# Shaping a Helical Minibinder for a DinB Protein from Gemmatimonas

The target is Damage-inducible protein DinB from Gemmatimonas; the chain shown may be one domain of it. The binder is an 80-residue helical minibinder. Both are numbered sequentially.

Target sequence: MNFSRLFDHLAWADQQALMAMASLDPQGTHHAEAVRLYAHLAGAAHTWCTRIAGRPTEHPVWPSLSLDEATALAQASVAGLRAAAAHGDLDRVVEYRNSAGQAFRNTVSDILTQVVLHGSYHRGQLALLARQGGGTPAVTDYIFYVRTLS

Starting binder sequence: SEEEEEAREELLEEMQEILERVEALLEEGKVSPEFAEYVKTQLALAKKLVDKGYLINAAFALDIIERQIDQAVERHRKSQ

The predicted pose of the binder on its target:
């Protein structure tokens, strides 16, 4: 698994989606929901980053954040996840509990894969919101990122 | 605010510097015309973030554009 390339795609894809949000009415419900979804991506990345690090999470998975606050949280969390991918043991088992107190065990590799795939799942929803709001949906598929490298 | 206006002006200057960098690389044959057009399109999208007041997002968009330029230059160098 080439996580360096996958996180390069994730960072690019998030920015494409964020730039597409500028095509929405900032007072509209589609823009508000897009902000909520992006904040969720930031909160999820933060949660996984803190679980890998063995630190307490500091935000809920669905945080109430402004777009700028969510962007800053996402960037900080992704930087930590990139460092774990580059310098950590991908086979290390991370133990954590969910909000219901249930215990789970996952490798760092599976957690990093989850972050990458979870981002793509919600960017599909962001593209739909942009279309429904009369904006311009971002195209964030991995192959389009690879084509920018040619 | 005065801080916000200064940040906006710095971002606009950075966009101009990125544009000049990619145009110079194109003239030197170090990036393709297709890549240079891609960069210009990305700068136009980042400008919309600045116009909407999303200055932190715009700053990160510019960071990504610059990393893509660095990667394109490195790919060209390795292909020589």
């Amino acid at each position: 698994m080439n996580f360096s390339r996958l996180f390069d795609h994730l960072a690019w894809a998030d920015q494409q989606a964020l730039m597409a949000m500028a095509s929405l009415d900032p007072q509209g419900t589609h823009h508000a929901e897009a902000v909520r979804l992006y904040a969720h991506l930031a909160g999820a990345a933060h949660t996984w980053c803190t679980r890998i690090a063995g630190r307490p999470t500091e935000h809920p998975v669905w945080p109430s954040l402004s777009l700028d606050e969510a962007t800053a949280l996402a960037q900080a969390s992704v930087a930590g996840l990139r460092a774990a991918a580059a310098h950590g043991d991908l086979d290390r088992v991370v133990e954590y509990r969910n909000s219901a107190g249930q215990a789970f065990r996952n490798t760092v590799s599976d957690i990093l894969t989850q972050v990458v795939l979870h981002g793509s799942y919600h960017r599909g929803q962001l593209a739909l919101l942009a279309r429904q709001g009369g904006g311009t949906p971002a195209v964030t598929d991995y192959i389009f990122y690879v084509r920018t490298l040619s | 605010s005065e801080e916000e206006e200064e940040a906006r002006e710095e971002l606009l200057e950075e966009m101009q510097e990125i544009l000049e960098r990619v145009e110079a690389l194109l003239e030197e044959g170090k990036v393709s015309p297709e890549f240079a057009e891609y960069v210009k399109t990305q700068l136009a999208l980042a400008k919309k973030l600045v116009d909407k007041g999303y200055l932190i997002n715009a700053a990160f968009a510019l960071d990504i554009i610059e990393r893509q330029i660095d990667q394109a230059v490195e790919r060209h160098r390795k292909s020589q």

The site is mostly helical. Target residues Arg5, Asp8, Ala11, Trp12, Gln15, Leu18, Met19 and Ala22 line one side, joined by Asp68, Thr71 and Gln75, and by Tyr145, Thr148 and Leu149 near the end of the chain. It thus mixes greasy patches with polar and charged groups.

The binder meets it with its second and third helices. At the start, Tyr38, Gln42, Leu45, Leu49 and Lys52 of helix 2 touched the target, as did Ile56, Asn57, Phe60, Ile64, Gln68 and Gln71 of helix 3, while Arg75 lay near Arg5 of the target.

Every structure and binding effect described here is a computed prediction, plausible perhaps, but not a measurement.

## Trial 1: R67H/R75E

Both edits fell on helix 3 of the binder. Arg67 had no steady contact with the target, and Arg75 sat close to the target's Arg5, a residue of like charge.

The interaction between the target and the R67H/R75E variant was predicted to benefit, and both edits were carried forward. In the model, His67 hydrogen-bonded to and packed against Asp8, while Glu75 formed a salt bridge with Arg5 and touched Leu149. Phe35 of the binder also gained contact with Thr148. Replacing a repulsion with an attraction probably helped, though the two edits were not separated.

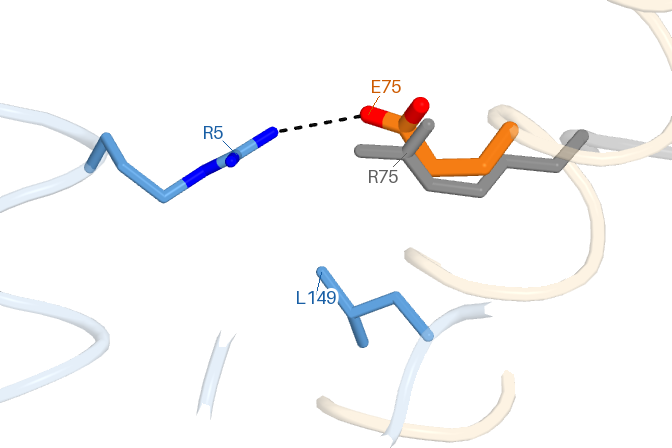
R75E in close-up, with the old side chain gray, the new one orange, and target residues Arg5 and Leu149 blue. Only one of the repeated predictions is pictured each time, with dashes for its possible hydrogen bonds; a bond that most other predictions lack is treated as absent in the text.

## Trial 2: Y38F

Tyr38, on helix 2 of the binder, hydrogen-bonded to the target's Trp12 and packed against Thr148. The edit removed only its hydroxyl group.

Verdict on the Y38F variant: a severely impaired binder, by prediction. The running best stood. The modelling gave no trustworthy placement for Phe38, so its new contacts cannot be read. The likeliest reason is the lost hydroxyl, without which the side chain could not keep its hydrogen bond to Trp12.

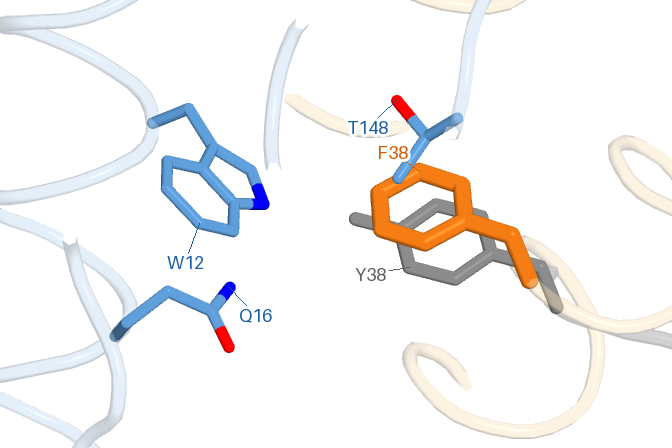
Y38F in close-up, with target residues Trp12, Gln16 and Thr148.

## Trial 3: F35W

Phe35, near the start of helix 2, packed against Thr148 of the target. The edit exchanged one aromatic side chain for a larger one.

F35W appeared, in the computation, to compromise binding, and it was not kept. Trp35 hydrogen-bonded to the backbone of Thr148 and reached Ser150. Elsewhere, however, binder residue Ser32 lost its hydrogen bond to the backbone of Ser150, and Glu75 lost its salt bridge with Arg5. The larger ring may have cost more at its neighbors than it gained.

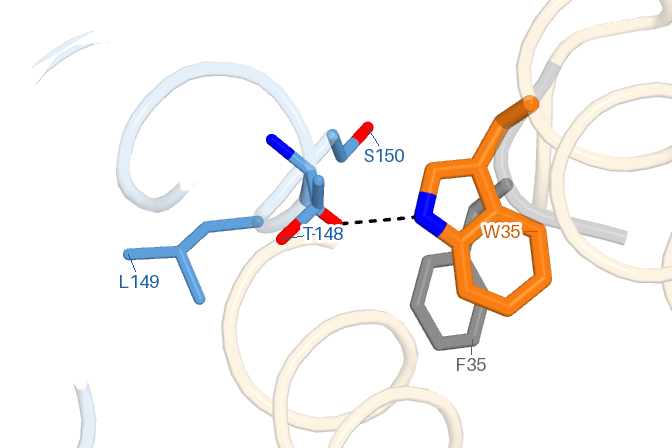
F35W in close-up, with target residues Thr148, Leu149 and Ser150.

## Trial 4: F35L/I64L

Phe35 again packed against Thr148. On helix 3, Ile64 lay against Ala11, Trp12 and Gln15 of the target. Both became leucine.

The interaction between the target and the F35L/I64L variant was predicted to suffer badly, so the running best was unchanged. No reliable arrangement emerged for either leucine. Both edits kept a greasy side chain but altered its shape, which may have disturbed the fit; which one mattered more is unknown.

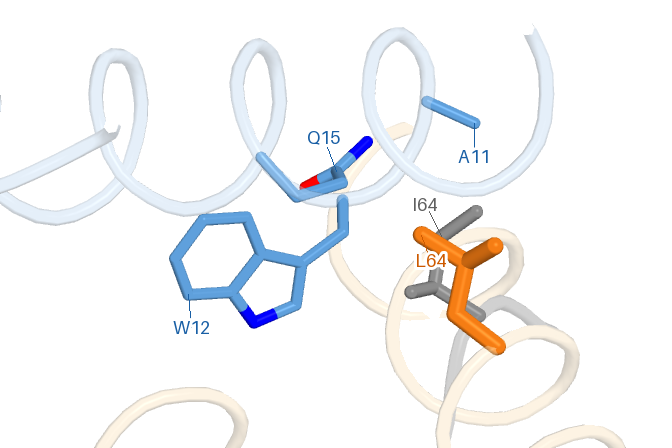
I64L in close-up, with target residues Ala11, Trp12 and Gln15.

## Trial 5: F35M/L49F

This trial paired Phe35, in contact with Thr148, with Leu49, farther along helix 2 and packed against the target's Met19. The first lost its ring and the second gained one.

Verdict on the F35M/L49F variant: a much poorer binder, as modelled. Neither edit was retained. The predicted complex was too uncertain to show what the new side chains touched, and the pair alone cannot say which edit did the harm.

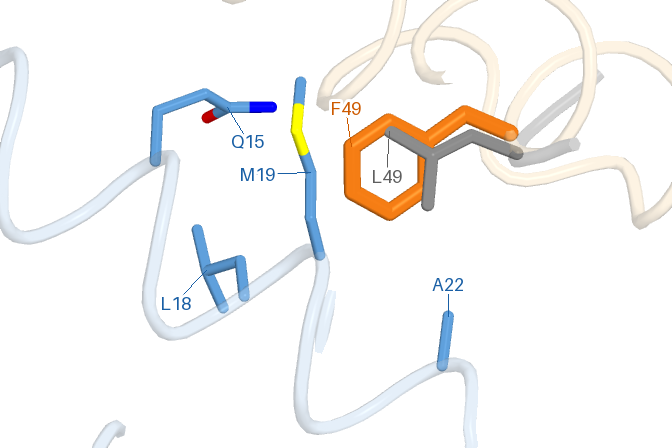
L49F in close-up, with target residues Gln15, Leu18, Met19 and Ala22.

## Trial 6: I56N

Ile56, at the beginning of helix 3, packed against Asp68 of the target. The edit put a polar amide in place of a greasy side chain.

I56N appeared to boost predicted binding, and it joined the running best. Asn56 still packed against Asp68 but now hydrogen-bonded to it as well. A polar side chain probably suits this charged neighbor better than a hydrocarbon, which can offer it no hydrogen bond.

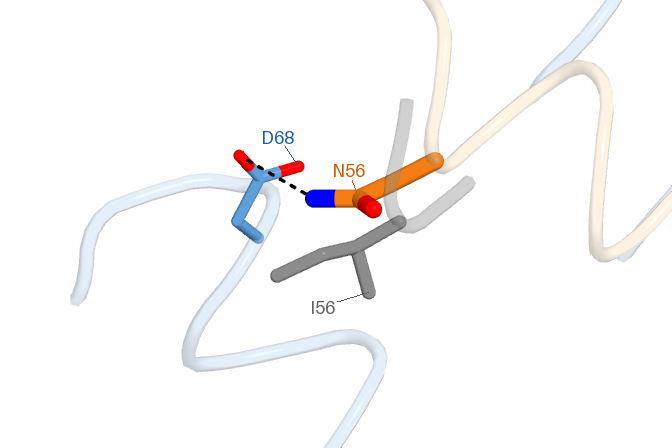
I56N in close-up, with target residue Asp68.

## Trial 7: L45I/L49Y

Leu45 and Leu49, both on helix 2 of the binder, packed against the target's Met19. One edit reshaped a greasy side chain; the other introduced a phenol.

The interaction between the target and the L45I/L49Y variant was predicted to suffer heavily, and the edits were dropped. Yet Ile45 kept its contact with Met19, and Tyr49 hydrogen-bonded to the backbone of Leu18 and Met19 while packing against Met19 and Ala22. These contacts do not explain the loss. Tyr49 may simply have been too bulky.

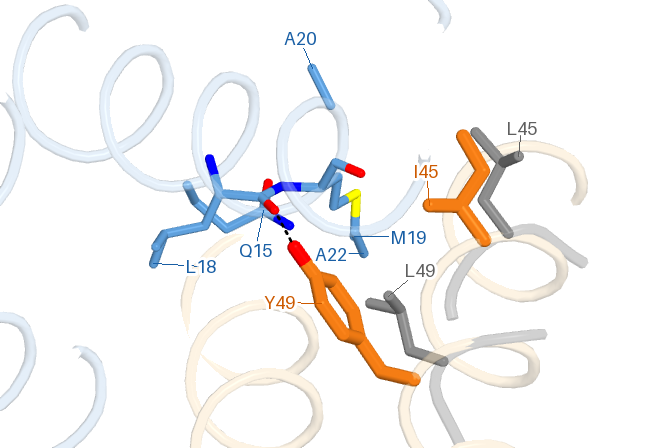
L49Y and L45I in close-up, with target residues Gln15, Leu18, Met19, Ala20 and Ala22.

## Trial 8: I64N/A72V

Ile64 packed against Ala11, Trp12 and Gln15. Ala72, farther along helix 3, only grazed Leu149 of the target.

Verdict on the I64N/A72V variant: a far weaker binder, by prediction. The running best remained in place. Asn64 hydrogen-bonded to the backbone of Ala11 and packed there, but no longer covered Trp12 or Gln15. Val72 did gain contact with Leu149. Putting a polar group in a largely greasy spot is the probable fault, though the edits were tested only together.

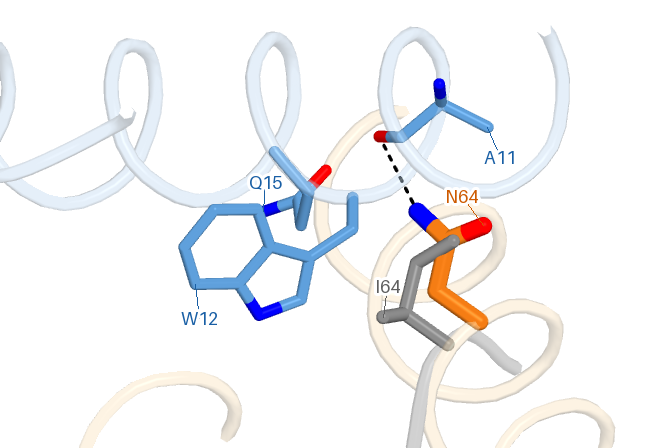
I64N in close-up, with target residues Ala11, Trp12 and Gln15.

## Trial 9: Y38F/Q71K

Y38F returned, again replacing the tyrosine that bonded to Trp12 and packed against Thr148. With it came Q71K on helix 3, where Gln71 packed against the target's Leu149.

The pair appeared to compromise predicted binding severely and was not adopted. No dependable pose was obtained for either new side chain. Since Y38F had been just as damaging in its class of outcome when tried alone, the effect of Lys71 remains unresolved.

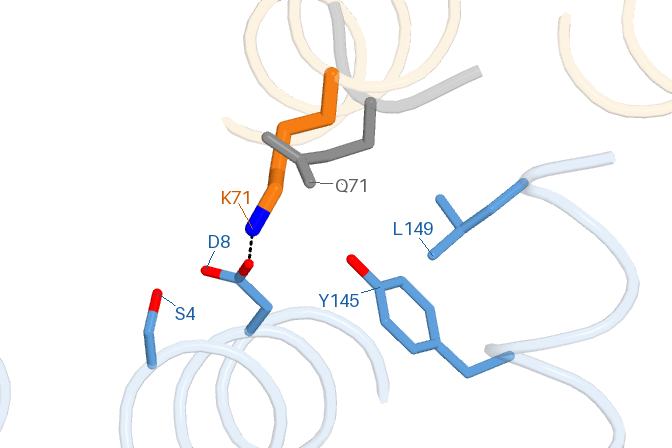
Q71K in close-up, with target residues Ser4, Asp8, Tyr145 and Leu149.

## Trial 10: F60Y

Phe60, in the first half of helix 3, packed against four target residues: Gln15, Leu18, Thr71 and Gln75. The edit added a hydroxyl to its ring.

The interaction between the target and the F60Y variant was predicted to suffer, and Phe60 stayed. Tyr60 packed only against Thr71 and Gln75, although the backbone of binder residue Asn57 gained a hydrogen bond to Gln15. The added polar group was probably poorly accommodated in this packed spot.

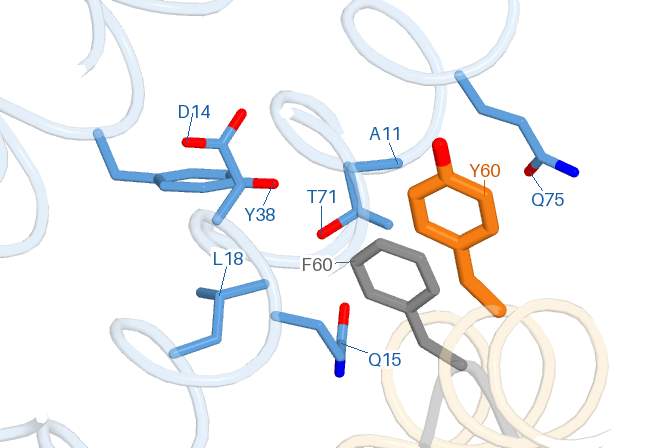
F60Y in close-up, with target residues Ala11, Asp14, Gln15, Leu18, Tyr38, Thr71 and Gln75.

## Trial 11: L49F

Here L49F was tested by itself. Leu49 of the binder packed against Met19 of the target.

Verdict on the L49F variant: a greatly impaired binder, as computed. Leucine was kept. Phe49 touched both Leu18 and Met19, but Phe60 lost its packing against Gln15. The larger ring likely crowded its surroundings. This edit alone was therefore enough for a large predicted loss, whatever F35M had added earlier.

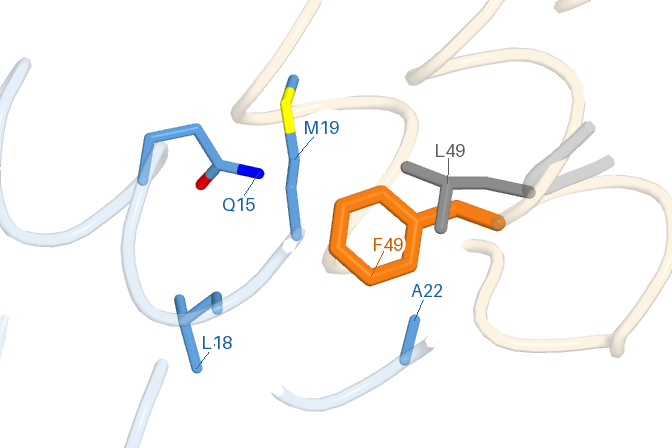
L49F, tested alone, in close-up with target residues Gln15, Leu18, Met19 and Ala22.

## Trial 12: Y54L/E75D

Tyr54, in the loop between helices 2 and 3, packed against Ala22 of the target. Glu75, on helix 3, held its salt bridge with Arg5 and touched Leu149.

Y54L/E75D appeared to compromise predicted binding by a wide margin, and neither edit went forward. Leu54 hardly met Ala22. Asp75 preserved the salt bridge but lost Leu149, perhaps because its side chain is shorter. These modest changes do not fully account for so large a drop.

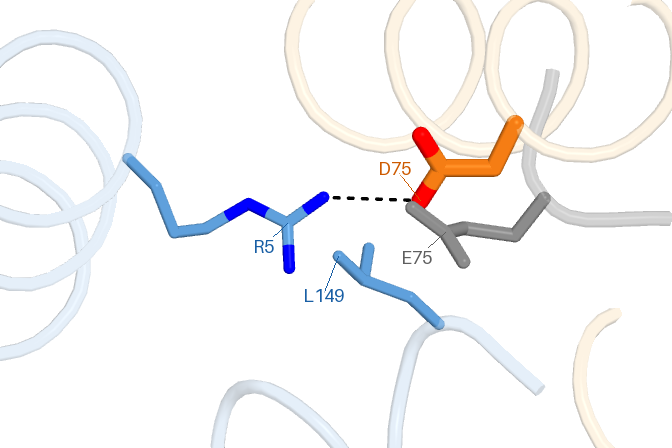
E75D in close-up, with target residues Arg5 and Leu149.

## Trial 13: K52R/Q71S

Lys52, near the end of helix 2, hydrogen-bonded to the backbone of the target's Ala22. Gln71 packed against Leu149.

The interaction between the target and the K52R/Q71S variant was predicted to suffer, so the running best persisted. Arg52 kept the bond to Ala22, and Ser71 still touched Leu149. The backbone of Asn57 gained a hydrogen bond to Gln15, while Phe60 lost its contact with Leu18. That last loss may have contributed, but the direct contacts offer little explanation.

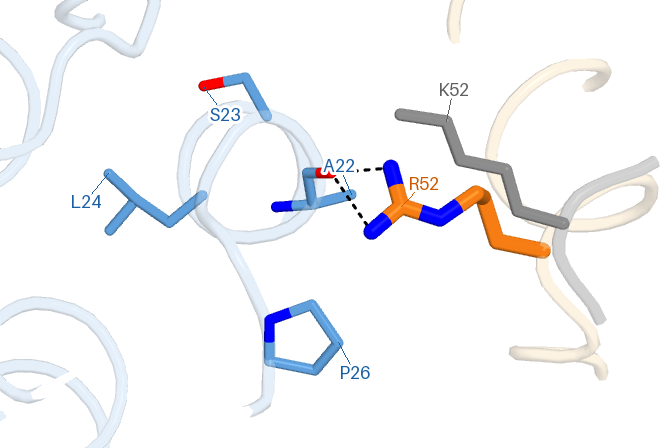
K52R in close-up, with target residues Ala22, Ser23, Leu24 and Pro26.

## Trial 14: L45F

Leu45, midway along helix 2, packed against the target's Met19. The edit replaced it with a larger aromatic side chain.

Verdict on the L45F variant: an impaired binder, by prediction. It was set aside. Phe45 still packed against Met19, so the contacts do not reveal the cause. Its added bulk is a possible one.

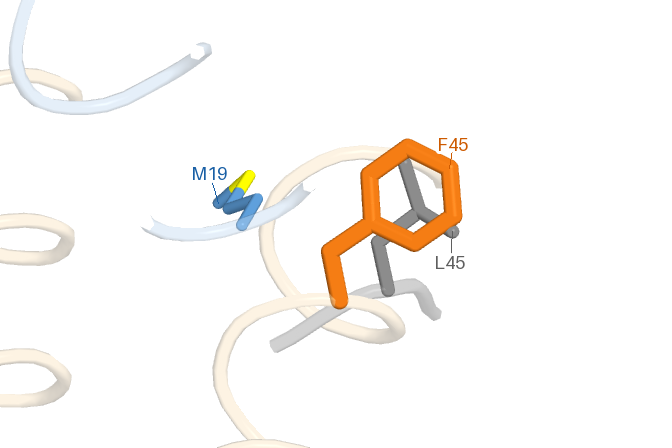
L45F in close-up, with target residue Met19.

## Trial 15: S32D/E75F

Ser32, in the loop before helix 2, hydrogen-bonded to the backbone of the target's Ser150. Glu75 paired with Arg5 and packed against Leu149.

S32D/E75F appeared to compromise predicted binding strongly, and both original residues were retained. Asp32 made scant contact with Ser150. Phe75 packed against Leu149 and Ser150 but, being uncharged, could not form the salt bridge with Arg5. Either loss may have mattered.

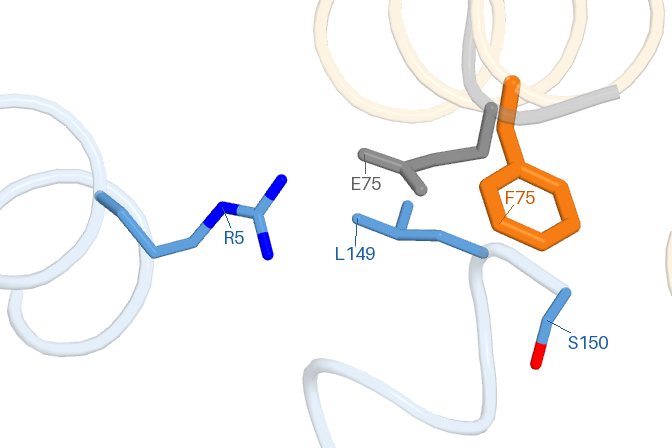
E75F in close-up, with target residues Arg5, Leu149 and Ser150.

## Trial 16: N57D/E75M

Asn57, early in helix 3, packed against Leu18 of the target. Glu75 again held Arg5 and touched Leu149. One edit added a negative charge and the other removed one.

The interaction between the target and the N57D/E75M variant was predicted to suffer greatly, and nothing was carried over. The modelled pose was too doubtful to yield contacts. Methionine cannot form a salt bridge with Arg5, which is one plausible reason, but the share due to Asp57 is unknown.

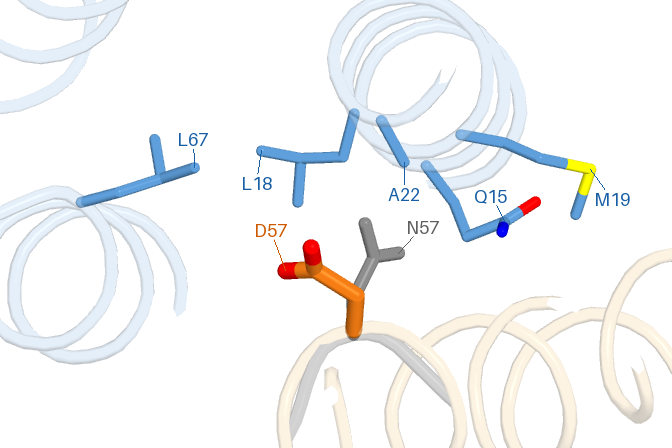
N57D in close-up, laid onto the earlier design's pose, with target residues Gln15, Leu18, Met19, Ala22 and Leu67.

## Trial 17: I64H/Q68V

Ile64 packed against Ala11, Trp12 and Gln15. One turn farther along helix 3, Gln68 hydrogen-bonded to the target's Thr148.

Verdict on the I64H/Q68V variant: a far poorer binder, as modelled. The running best held. His64 touched the same three residues, but Val68 lost the bond to Thr148 and only skimmed Leu149. Phe60 also lost Gln15 and Leu18, while Ala61 moved from Gln15 to Met19 and Gln71 gained Asp8. A more polar residue 64 and a short residue 68 may each have hurt.

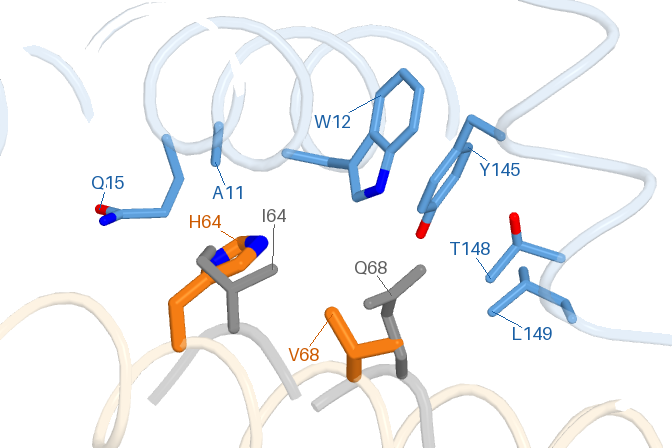
I64H and Q68V in close-up, with target residues Ala11, Trp12, Gln15, Tyr145, Thr148 and Leu149.

## Trial 18: A61T/Q68M

Ala61, on helix 3, packed against the target's Gln15. Gln68 hydrogen-bonded to Thr148. The edits gave the first a hydroxyl and the second a long, greasy side chain.

A61T/Q68M appeared to boost predicted binding, and both edits entered the running best. Thr61 hydrogen-bonded to Gln15 and packed against Gln15 and Met19. Met68 gave up the bond to Thr148 but packed against Trp12, Tyr145, Thr148 and Leu149. This broader greasy contact probably helped, although the edits' separate shares are unknown.

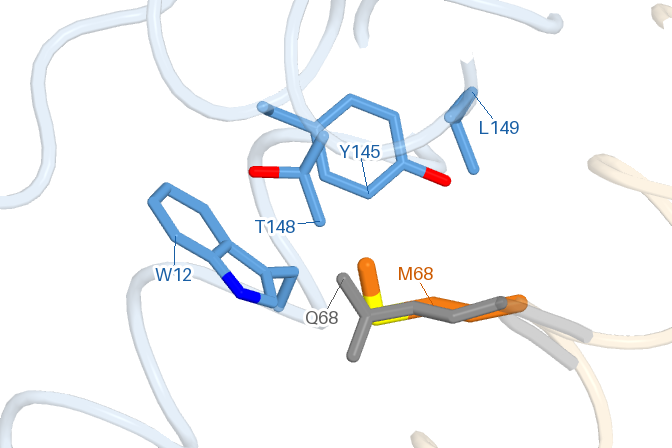
Q68M in close-up, with target residues Trp12, Tyr145, Thr148 and Leu149.

## Trial 19: N57V/F60N

Asn57 hydrogen-bonded to the backbone of the target's Leu18 and packed against it. Phe60 packed against Gln15, Leu18, Thr71 and Gln75. The edits swapped polar for greasy at one position and greasy for polar at the other.

The interaction between the target and the N57V/F60N variant was predicted to suffer, and the edits were rejected. Val57 packed against Leu18 and Thr71, with its backbone bonded to Gln15. Asn60 hydrogen-bonded to Gln15 and Gln75 but packed only against Gln15, and Leu49 lost Met19. New hydrogen bonds probably did not repay the lost greasy packing.

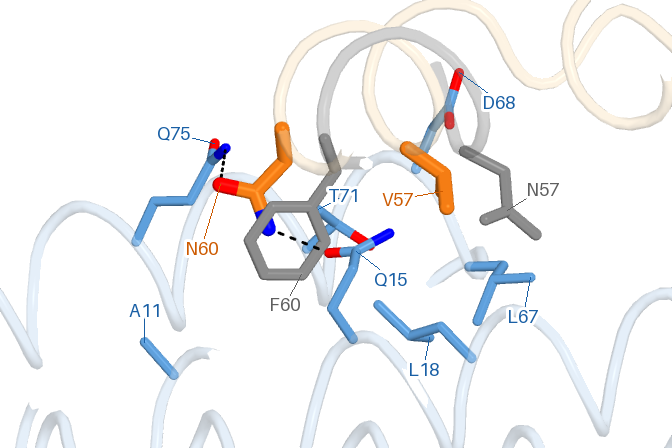
F60N and N57V in close-up, with target residues Ala11, Gln15, Leu18, Leu67, Asp68, Thr71 and Gln75.

## The final design and what this target wants

The overall best was the design from Trial 18, carrying R67H, R75E, I56N, A61T and Q68M. It was predicted to bind far better than the start.

Final binder sequence: SEEEEEAREELLEEMQEILERVEALLEEGKVSPEFAEYVKTQLALAKKLVDKGYLNNAAFTLDIIEHMIDQAVEEHRKSQ

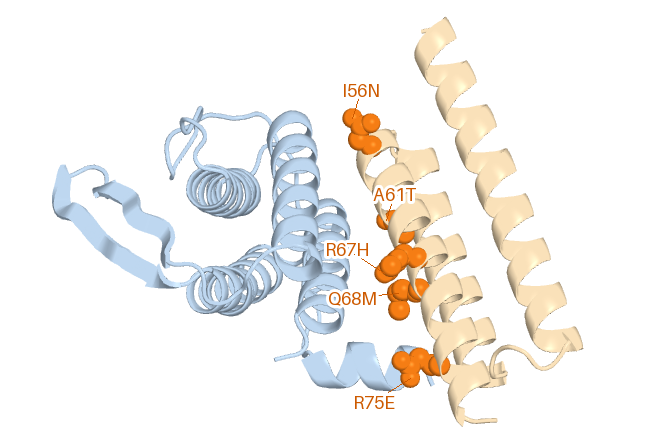
The whole final complex, with the target pale blue, the binder pale orange, and side chains that differ from the start as orange spheres.

The predictions favor a greasy core with polar contacts around it. On helix 2, they favor leucine at 45 and 49, against Met19 of the target. Phenylalanine alone was predicted to be worse at either position, and much worse at 49, so added bulk there is best avoided. Tyr38 should keep its hydroxyl for Trp12, and Phe35 was favored over tryptophan beside Thr148.

On helix 3, Phe60 was favored over tyrosine, and its pairing with N57V leaves asparagine there doubtful too. Ile64 appears to suit Ala11, Trp12 and Gln15, but leucine, asparagine and histidine were tried only alongside other edits. At 68, long and greasy methionine looks promising beside Trp12, Tyr145, Thr148 and Leu149, while short valine does not; both were tested in pairs.

At the charged and polar edges, asparagine at 56 suits Asp68, the clearest single gain. Glutamate at 75 suits Arg5; aspartate, phenylalanine and methionine all accompanied large predicted losses, though never alone. His67 toward Asp8 and Thr61 toward Gln15 are reasonable choices with shared credit. Above all, the predictions advise against judging an edit by its new contacts alone: several variants gained some and still fared worse.